# Nanobody swaps against a Lactococcus phage transcription repressor

Target, the phage transcription repressor: MDTQEHRAIIAANIKKYLQMSGIKQKDFASKIGIVPSTLSDYLNMRITPSQGVIQKMADILGVEKSDIDTTYKNKLSLNLDRLIDEALFYKKEIIEEKDREFFKKTLDAYFHSKNKN

Starting nanobody, numbered sequentially along the chain: QVQLQESGGGLVQAGGSLRLSCAASGTISSIRAMGWYRQAPGKQREWVAGIYRDGSTDYADFVKGRFTISRDNAKNTVFLQMNSLKPEDTAVYYCNRGGYAPNLKNRPWGKGTQVTVSS

Predicted structure:
């Protein structure tokens, strides 16, 4: 995922939660502890908010950090974990607990390698 | 899911004090940033105070100096100490996730706890 795609995801989620809450941008910036122009830069994808800023946004709004930056919401992995835990068959093969553990460990290793710095 | 139960309200005379409690169940991250809100009859719900993950607090202008928000993480509980109460503080008080999120839609609210301040 390139930088502009990442910024677009964050900006879209911030806009969504501001619209849902009715909090004005000026007030949101004040609660974060930034100037309004910095918030405008986030919303216009000119800069990427730091982890600390994203956490403060989430805390103000009462959502998770992964709701704002959905790249941290391991959404696919969470869904896959549940699907793997609920899986009984693959084709006609019975899926046992040792198979589920292997699949989850394999996915963890893959995504760790993929997300390496 | 976070479940919230407000308590500690009651009838008190002007100048009196009350301590509200908000018991939360759910993940620890869900209770680290919390707010108190209130709604008087015929009025919109309004933000009263917030407490954030780092322990910092913020207050609406109309309650500054009189109310103190605090948290006990071991008990998953947030408190609102209300001193020098005035008749205009009469409202149902609610807690919820978010240090400043009075109108966030699609979020369950508890039943609240009634605070009534007589003159």
């Amino acid at each position: 995922m390139d930088t502009q795609e990442h910024r677009a995801i964050i900006a879209a989620n911030i806009k969504k939660y501001l619209q849902m809450s009715g909090i004005k941008q000026k007030d949101f910036a004040s609660k974060i502890g930034i100037v309004p122009s910095t918030l405008s830069d986030y919303l216009n994808m000119r800069i990427t908010p730091s982890q600390g800023v994203i956490q403060k946004m989430a805390d103000i709004l009462g959502v998770e950090k992964s709701d704002i930056d959905t790249t941290y919401k391991n959404k696919l992995s969470l869904n896959l974990d549940r699907l793997i835990d609920e899986a009984l068959f693959y084709k006609k093969e019975i899926i046992e607990e040792k198979d589920r553990e292997f699949f989850k460990k394999t996915l963890d290793a893959y995504f760790h390698s993929k997300n390496k710095n | 899911q976070v479940q919230l139960q407000e308590s500690g309200g009651g009838l008190v005379q002007a100048g009196g004090s009350l301590r509200l409690s908000c018991a939360a169940s759910g993940t620890i991250s869900s209770i680290r940033a919390m707010g108190w809100y209130r709604q008087a009859p015929g009025k919109q719900r309004e933000w009263v105070a917030g407490i954030y993950r780092d322990g910092s607090t913020d207050y609406a202008d109309f309650v500054k100096g009189r109310f103190t928000i605090s948290r006990d993480n071991a008990k998953n509980t947030v408190f609102l100490q209300m001193n020098s109460l005035k008749p205009e503080d009469t409202a149902v008080y609610y807690c919820n996730r978010g240090g400043y999120a009075p109108n966030l839609k699609n979020r369950p609210w508890g039943k609240g706890t009634q605070v009534t301040v007589s003159s």

Every structure and binding outcome here was computed, and nothing was measured.

## Design 1: A33->D/Y52->D

Predicted binding for A33->D/Y52->D fell far below that of the starting nanobody. In the binder, A33 (CDR1) had rested against target D59, and Y52 (CDR2) against target K56, D59 and I60. The variant had no reliable pose. Two carboxylates beside D59 would plausibly repel it, though neither swap was tested alone.

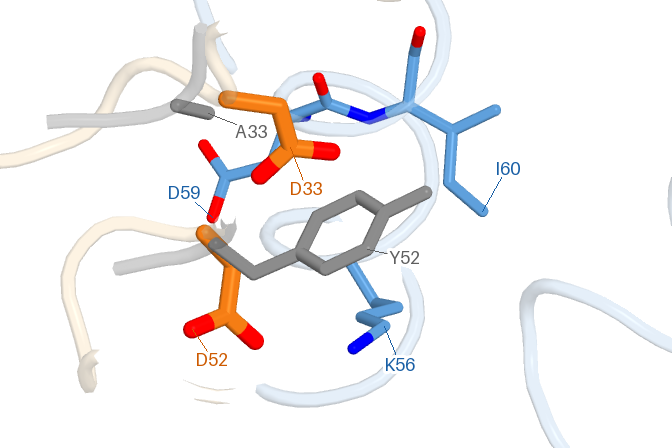
A33->D/Y52->D overlaid on the earlier pose near target K56, D59 and I60, with old side chains gray, new ones orange and target residues blue. Dashes in these pictures mark polar contacts in a single prediction; the description keeps to bonds found in a majority of the models.

## Design 2: A33->N/Y52->N

The A33->N/Y52->N variant lost a great deal of predicted affinity. The model could not place it with confidence either. Asparagine is neutral, so charge repulsion cannot be the whole story at these positions.

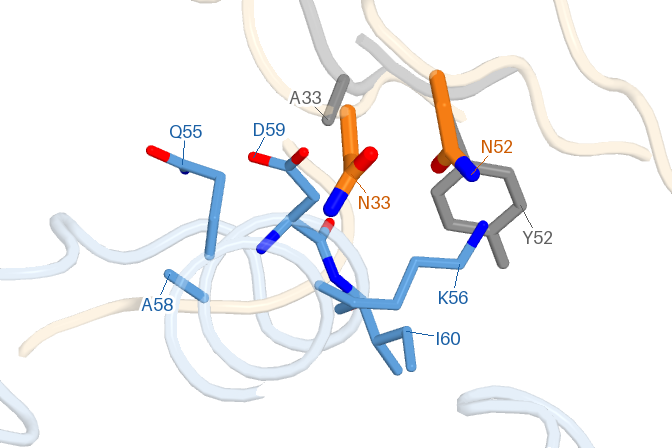
A33->N/Y52->N overlaid on the earlier pose, with target Q55, K56, A58, D59 and I60.

## Design 3: A33->L/Y52->L

A33->L/Y52->L was expected to bind much more weakly than the start. Hydrophobic replacements also gave no dependable pose. All three pairs enlarged residue 33 and removed the ring at 52, so either crowding or lost aromatic packing could explain them.

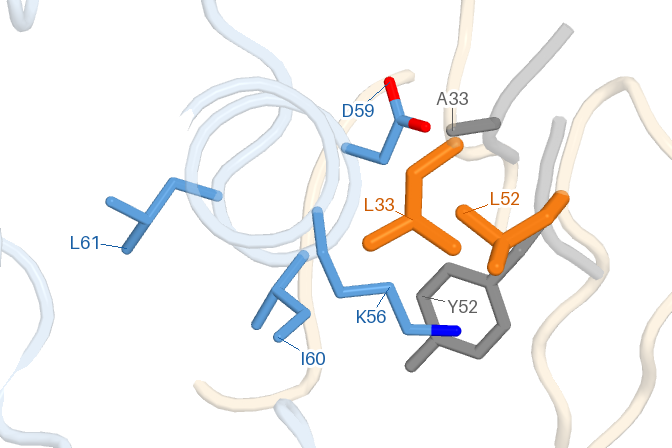
A33->L/Y52->L overlaid on the earlier pose, with target K56, D59, I60 and L61.

## Design 4: G99->L

On the predictions, I'd call G99->L a loser in this background. G99, in CDR3, had made backbone-to-backbone hydrogen bonds with target D59 and I60. With leucine the pose became uncertain, leaving no contacts to explain why. The starting nanobody remained the running best.

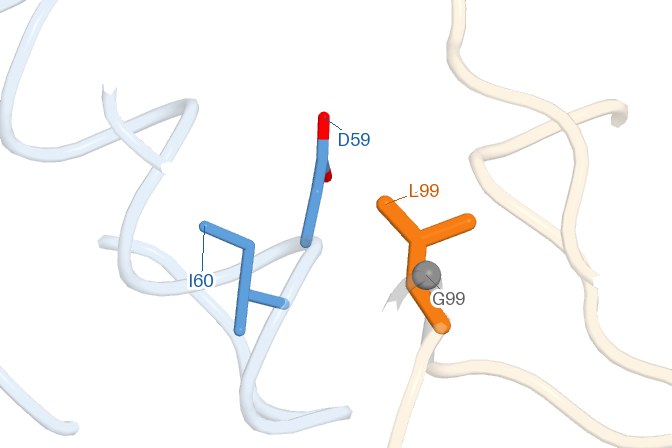
G99->L beside target D59 and I60.

## Design 5: R53->T

R53->T was classed as affinity-enhancing in the model. The CDR2 arginine had lain against target Q55 and formed a salt bridge with D59. Threonine instead hydrogen-bonded to D59 through both its backbone and its side chain. Binder S56 also gained a hydrogen bond to target K56, and binder D58 packed against target K31.

My reading is that a short polar residue holds this helical aspartate more snugly than a long, flexible one. R53->T was carried forward.

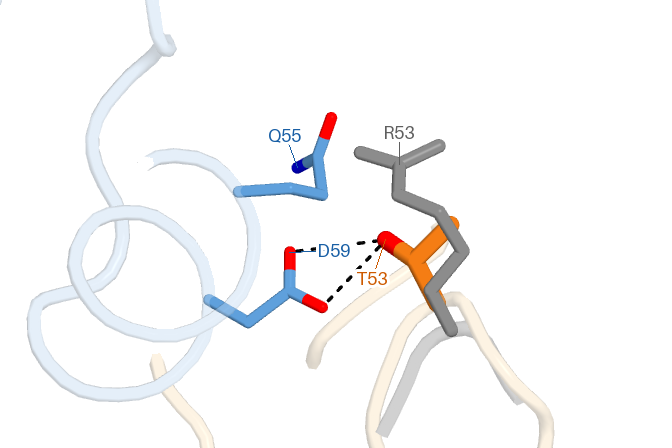
R53->T beside target Q55 and D59.

## Design 6: G98->L

The prediction placed G98->L below the running best. G98, in CDR3, had only grazed target D59 through G62, and leucine merely brushed D59 and G62. New contacts appeared elsewhere, including a salt bridge from binder D54 to target K56. However, binder G99 lost its backbone bond to D59, and R107 its bond to the G62 backbone. The added bulk seems to have disturbed its neighbours without finding a pocket.

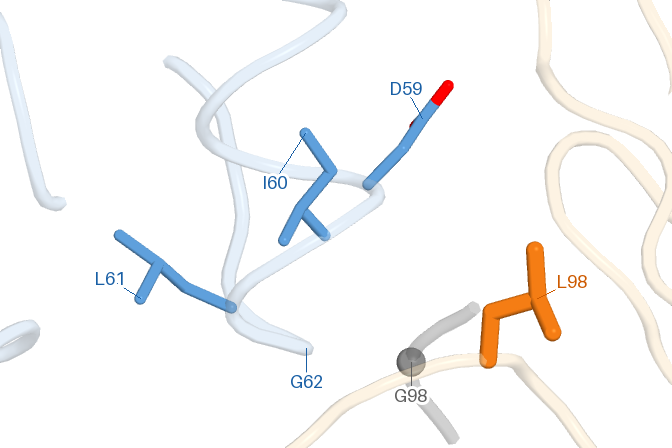
G98->L beside target D59, I60, L61 and G62.

## Design 7: Y100->N

The Y100->N variant lost affinity in the model. This CDR3 tyrosine had covered target I23, K31 and I60. Asparagine kept the backbone bond to I60 but packed only against I23. Binder D58 and R107 also lost packing, although the D54 bridge to target K56 appeared again. A broad ring probably suits the two isoleucines and the lysine's hydrocarbon stem better than a small amide does.

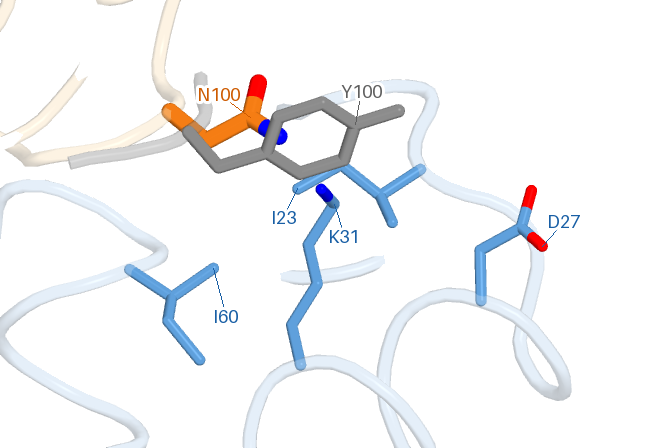
Y100->N beside target I23, D27, K31 and I60.

## Design 8: L104->F/K105->E

L104->F/K105->E was expected to bind more strongly than the running best. In CDR3, L104 had touched target M20 and S21, while phenylalanine also reached Y17, L61 and V63. K105 had hardly met M20, whereas E105 packed against it and made a backbone-to-backbone hydrogen bond with it. Binder D58 gave up its packing on target K31.

The larger ring plausibly filled a mostly hydrophobic patch, but the credit cannot be divided between the swaps. Both were kept alongside T53.

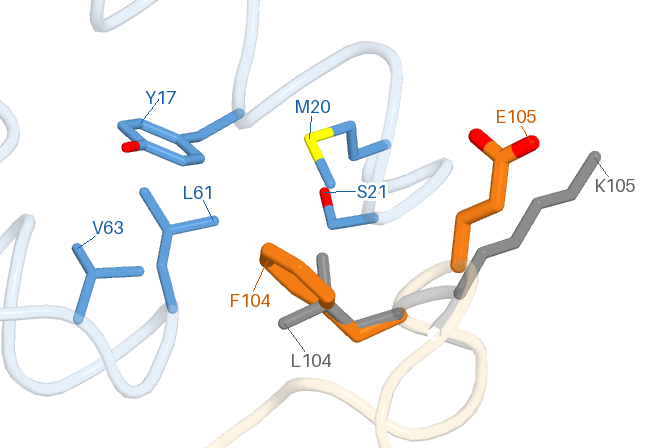
L104->F/K105->E beside target Y17, M20, S21, L61 and V63.

## Design 9: Y52->D/R97->N

Going by the model, I'd call Y52->D/R97->N a heavy loser. It replaced the ring lying on target K56, D59 and I60 and shortened the CDR3 arginine resting on target G62. No trustworthy pose emerged. An aspartate near D59 is again a suspect, but R97->N may have contributed.

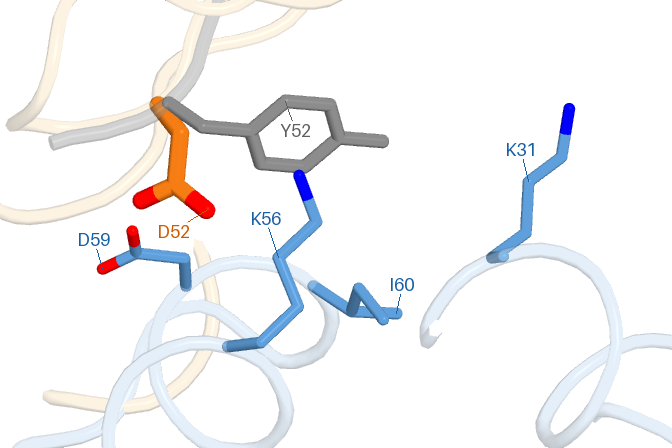
Y52->D overlaid on the earlier pose, with target K31, K56, D59 and I60.

## Design 10: G99->L

Made on the binder carrying T53, F104 and E105, G99->L ranked as strongly affinity-enhancing in the prediction. Leucine kept glycine's backbone bond to target I60, dropped the one to D59, and packed against both residues. Binder A101 gained contact with target I23. Binder W47 let go of target K31, and binder Y52 and S56 let go of target K56.

The same swap had been unfavorable in design 4. Perhaps the intervening changes settled the pose enough for leucine to add useful packing, though the contacts don't establish that. L99 joined the running best.

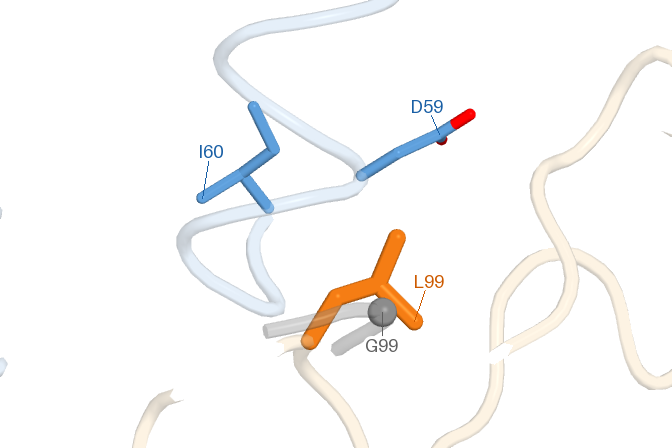
G99->L beside target D59 and I60.

## Design 11: S56->D

Computed binding put S56->D far below the running best. The CDR2 serine no longer had a stable target contact. Aspartate formed a salt bridge with target K56, as did binder D54, and binder Y52 and F104 gained packing. Meanwhile, E105 lost its backbone bond to target M20. These contacts don't readily explain so large a drop, but they show that extra salt bridges need not improve a prediction.

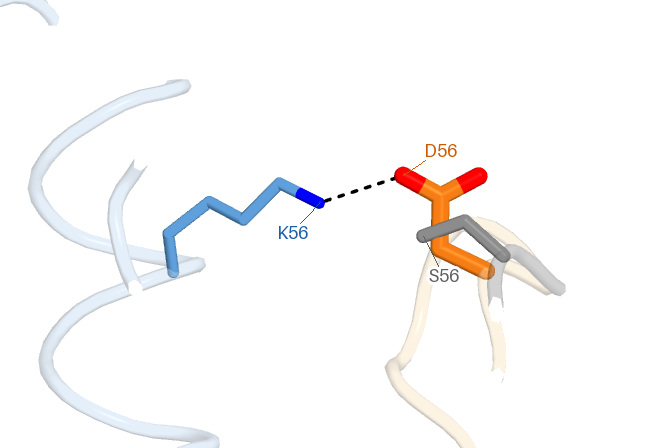
Binder S56->D beside target K56.

## Design 12: Y52->H

The Y52->H variant gave up predicted affinity. Like tyrosine, histidine packed against target D59 and I60, and it added a hydrogen bond to D59. The contacts alone don't account for the loss, though the smaller, more polar ring may cover I60 less well.

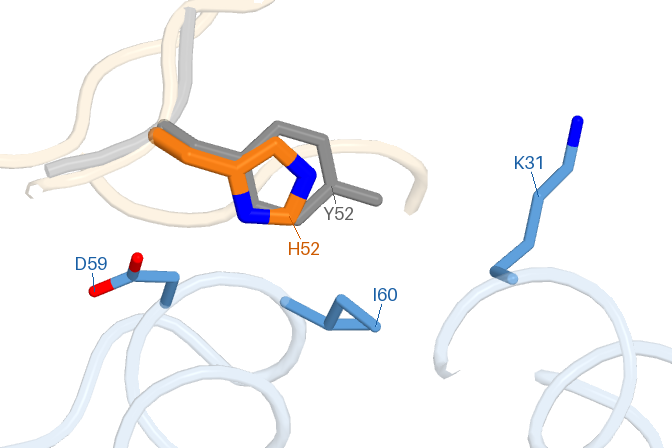
Y52->H beside target K31, D59 and I60.

## Design 13: G98->Y

G98->Y was expected to bind far more weakly than the running best. Unlike glycine, tyrosine made real contact with target L61 and G62, and binder Y52 and D54 engaged target K56. But three CDR3 contacts disappeared: R97 with target G62, A101 with I23, and the backbone bond from L99 to I60. As with leucine here, a large side chain apparently unseated the surrounding loop.

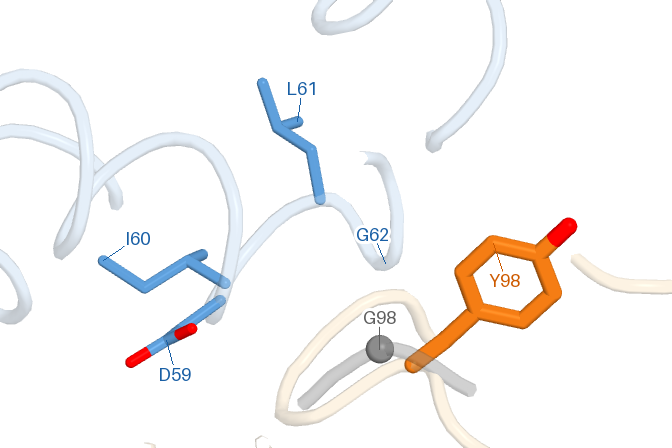
G98->Y beside target D59, I60, L61 and G62.

## Design 14: D58->G

I'd call D58->G a major loser for predicted binding. The CDR2 aspartate had formed a salt bridge with target K31, and with glycine there was no convincing pose. That charge pair may anchor the binder, although glycine could also have loosened the binder's own backbone.

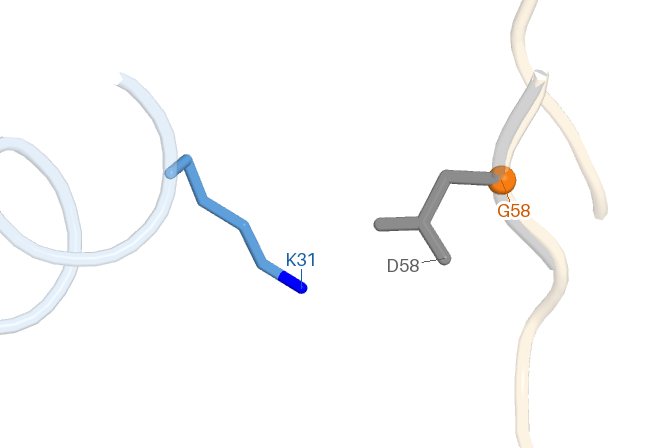
Binder D58->G beside target K31.

## Design 15: F104->I/R107->K

The computed verdict on F104->I/R107->K was a large reduction in affinity. F104 had been contacting target M20, S21 and L61, but isoleucine reached only S21. R107, also in CDR3, had packed on target G62 and hydrogen-bonded to the L61 and G62 backbone, while lysine scarcely reached G62. Binder E105 lost its hold on M20 as well.

Both swaps look conservative, yet isoleucine lacks the ring's reach and lysine lacks arginine's forked hydrogen-bonding group. Either could have driven the loss.

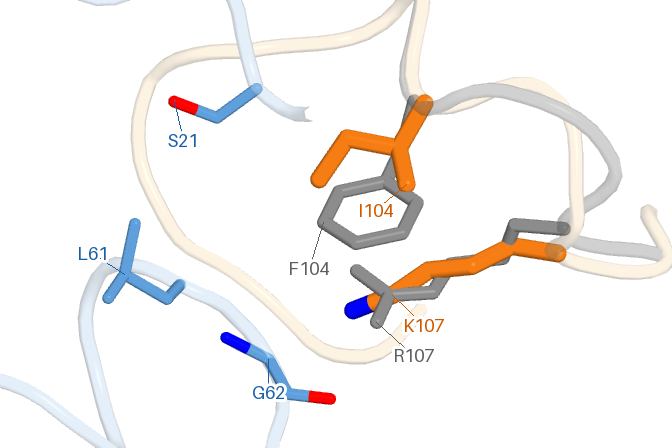
F104->I/R107->K near target S21, L61 and G62, with the old binder overlaid on the new pose.

## Design 16: D58->F/R107->F

The model placed D58->F/R107->F far below the running best. Its pose was too uncertain to interpret. Phenylalanine can replace neither the salt bridge to target K31 nor the side-chain hydrogen bonds to the L61 and G62 backbone, so two polar anchors were probably lost together.

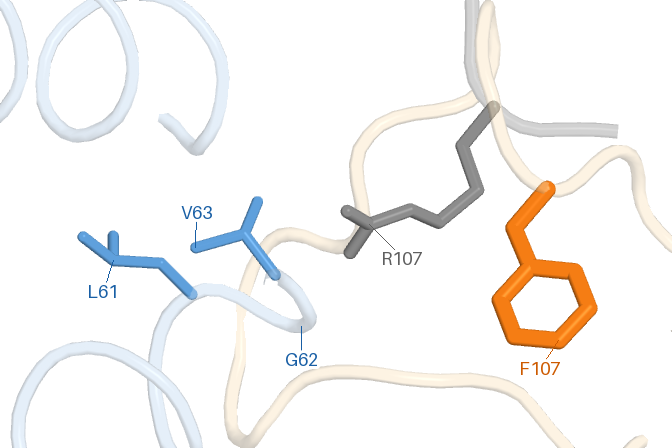
R107->F overlaid on the earlier pose, with target L61, G62 and V63.

## Design 17: R97->Y

The R97->Y variant lost predicted affinity. Tyrosine packed on target G62 as arginine had, and binder R32 gained a hydrogen bond to the G62 backbone. Farther along CDR3, though, F104 and E105 both lost contact with target M20. I suspect the ring shifted how the loop sat.

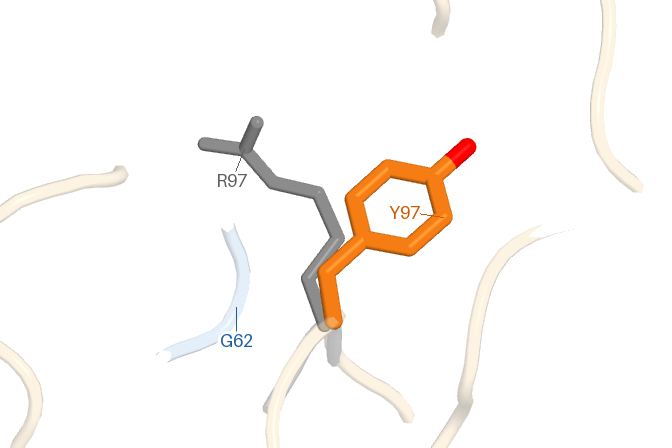
R97->Y beside target G62.

## The final design and what the target wants

The best overall was design 10, carrying R53->T/G99->L/L104->F/K105->E. It had a confidently modelled interface and was predicted to bind far better than the start.

Final sequence: QVQLQESGGGLVQAGGSLRLSCAASGTISSIRAMGWYRQAPGKQREWVAGIYTDGSTDYADFVKGRFTISRDNAKNTVFLQMNSLKPEDTAVYYCNRGLYAPNFENRPWGKGTQVTVSS

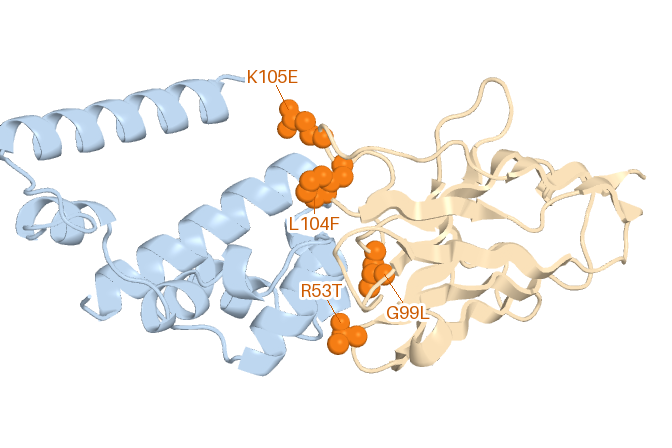
The final complex, with the target pale blue, the binder pale orange and side chains that differ from the start as orange spheres.

The predictions favored close packing around the target's helical D59 and I60: tyrosine at binder 52, leucine at 99 and a broad ring at 100, with threonine at 53 hydrogen-bonding to D59. Leucine at 99 helped only once T53, F104 and E105 were present. Alanine at 33 looked safest, though it was never changed alone.

The patch around target M20, S21 and L61 favored the F104/E105 pair, which supplied an aromatic ring and a backbone bond. On the polar side, the predictions favored keeping binder D58 opposite target K31, and arginines at 97 and 107 beside target G62, although 107 was changed only in pairs. Binder R32 also bridged to target E64 in the final model, but no swap tested it.

The models argued against bulk in place of G98, smaller polar residues at 52 or 100, and chasing target K56 with extra negative charge. Several designs gained contacts and still fared worse, usually while CDR3 lost backbone hydrogen bonds, so those bonds appear especially worth protecting.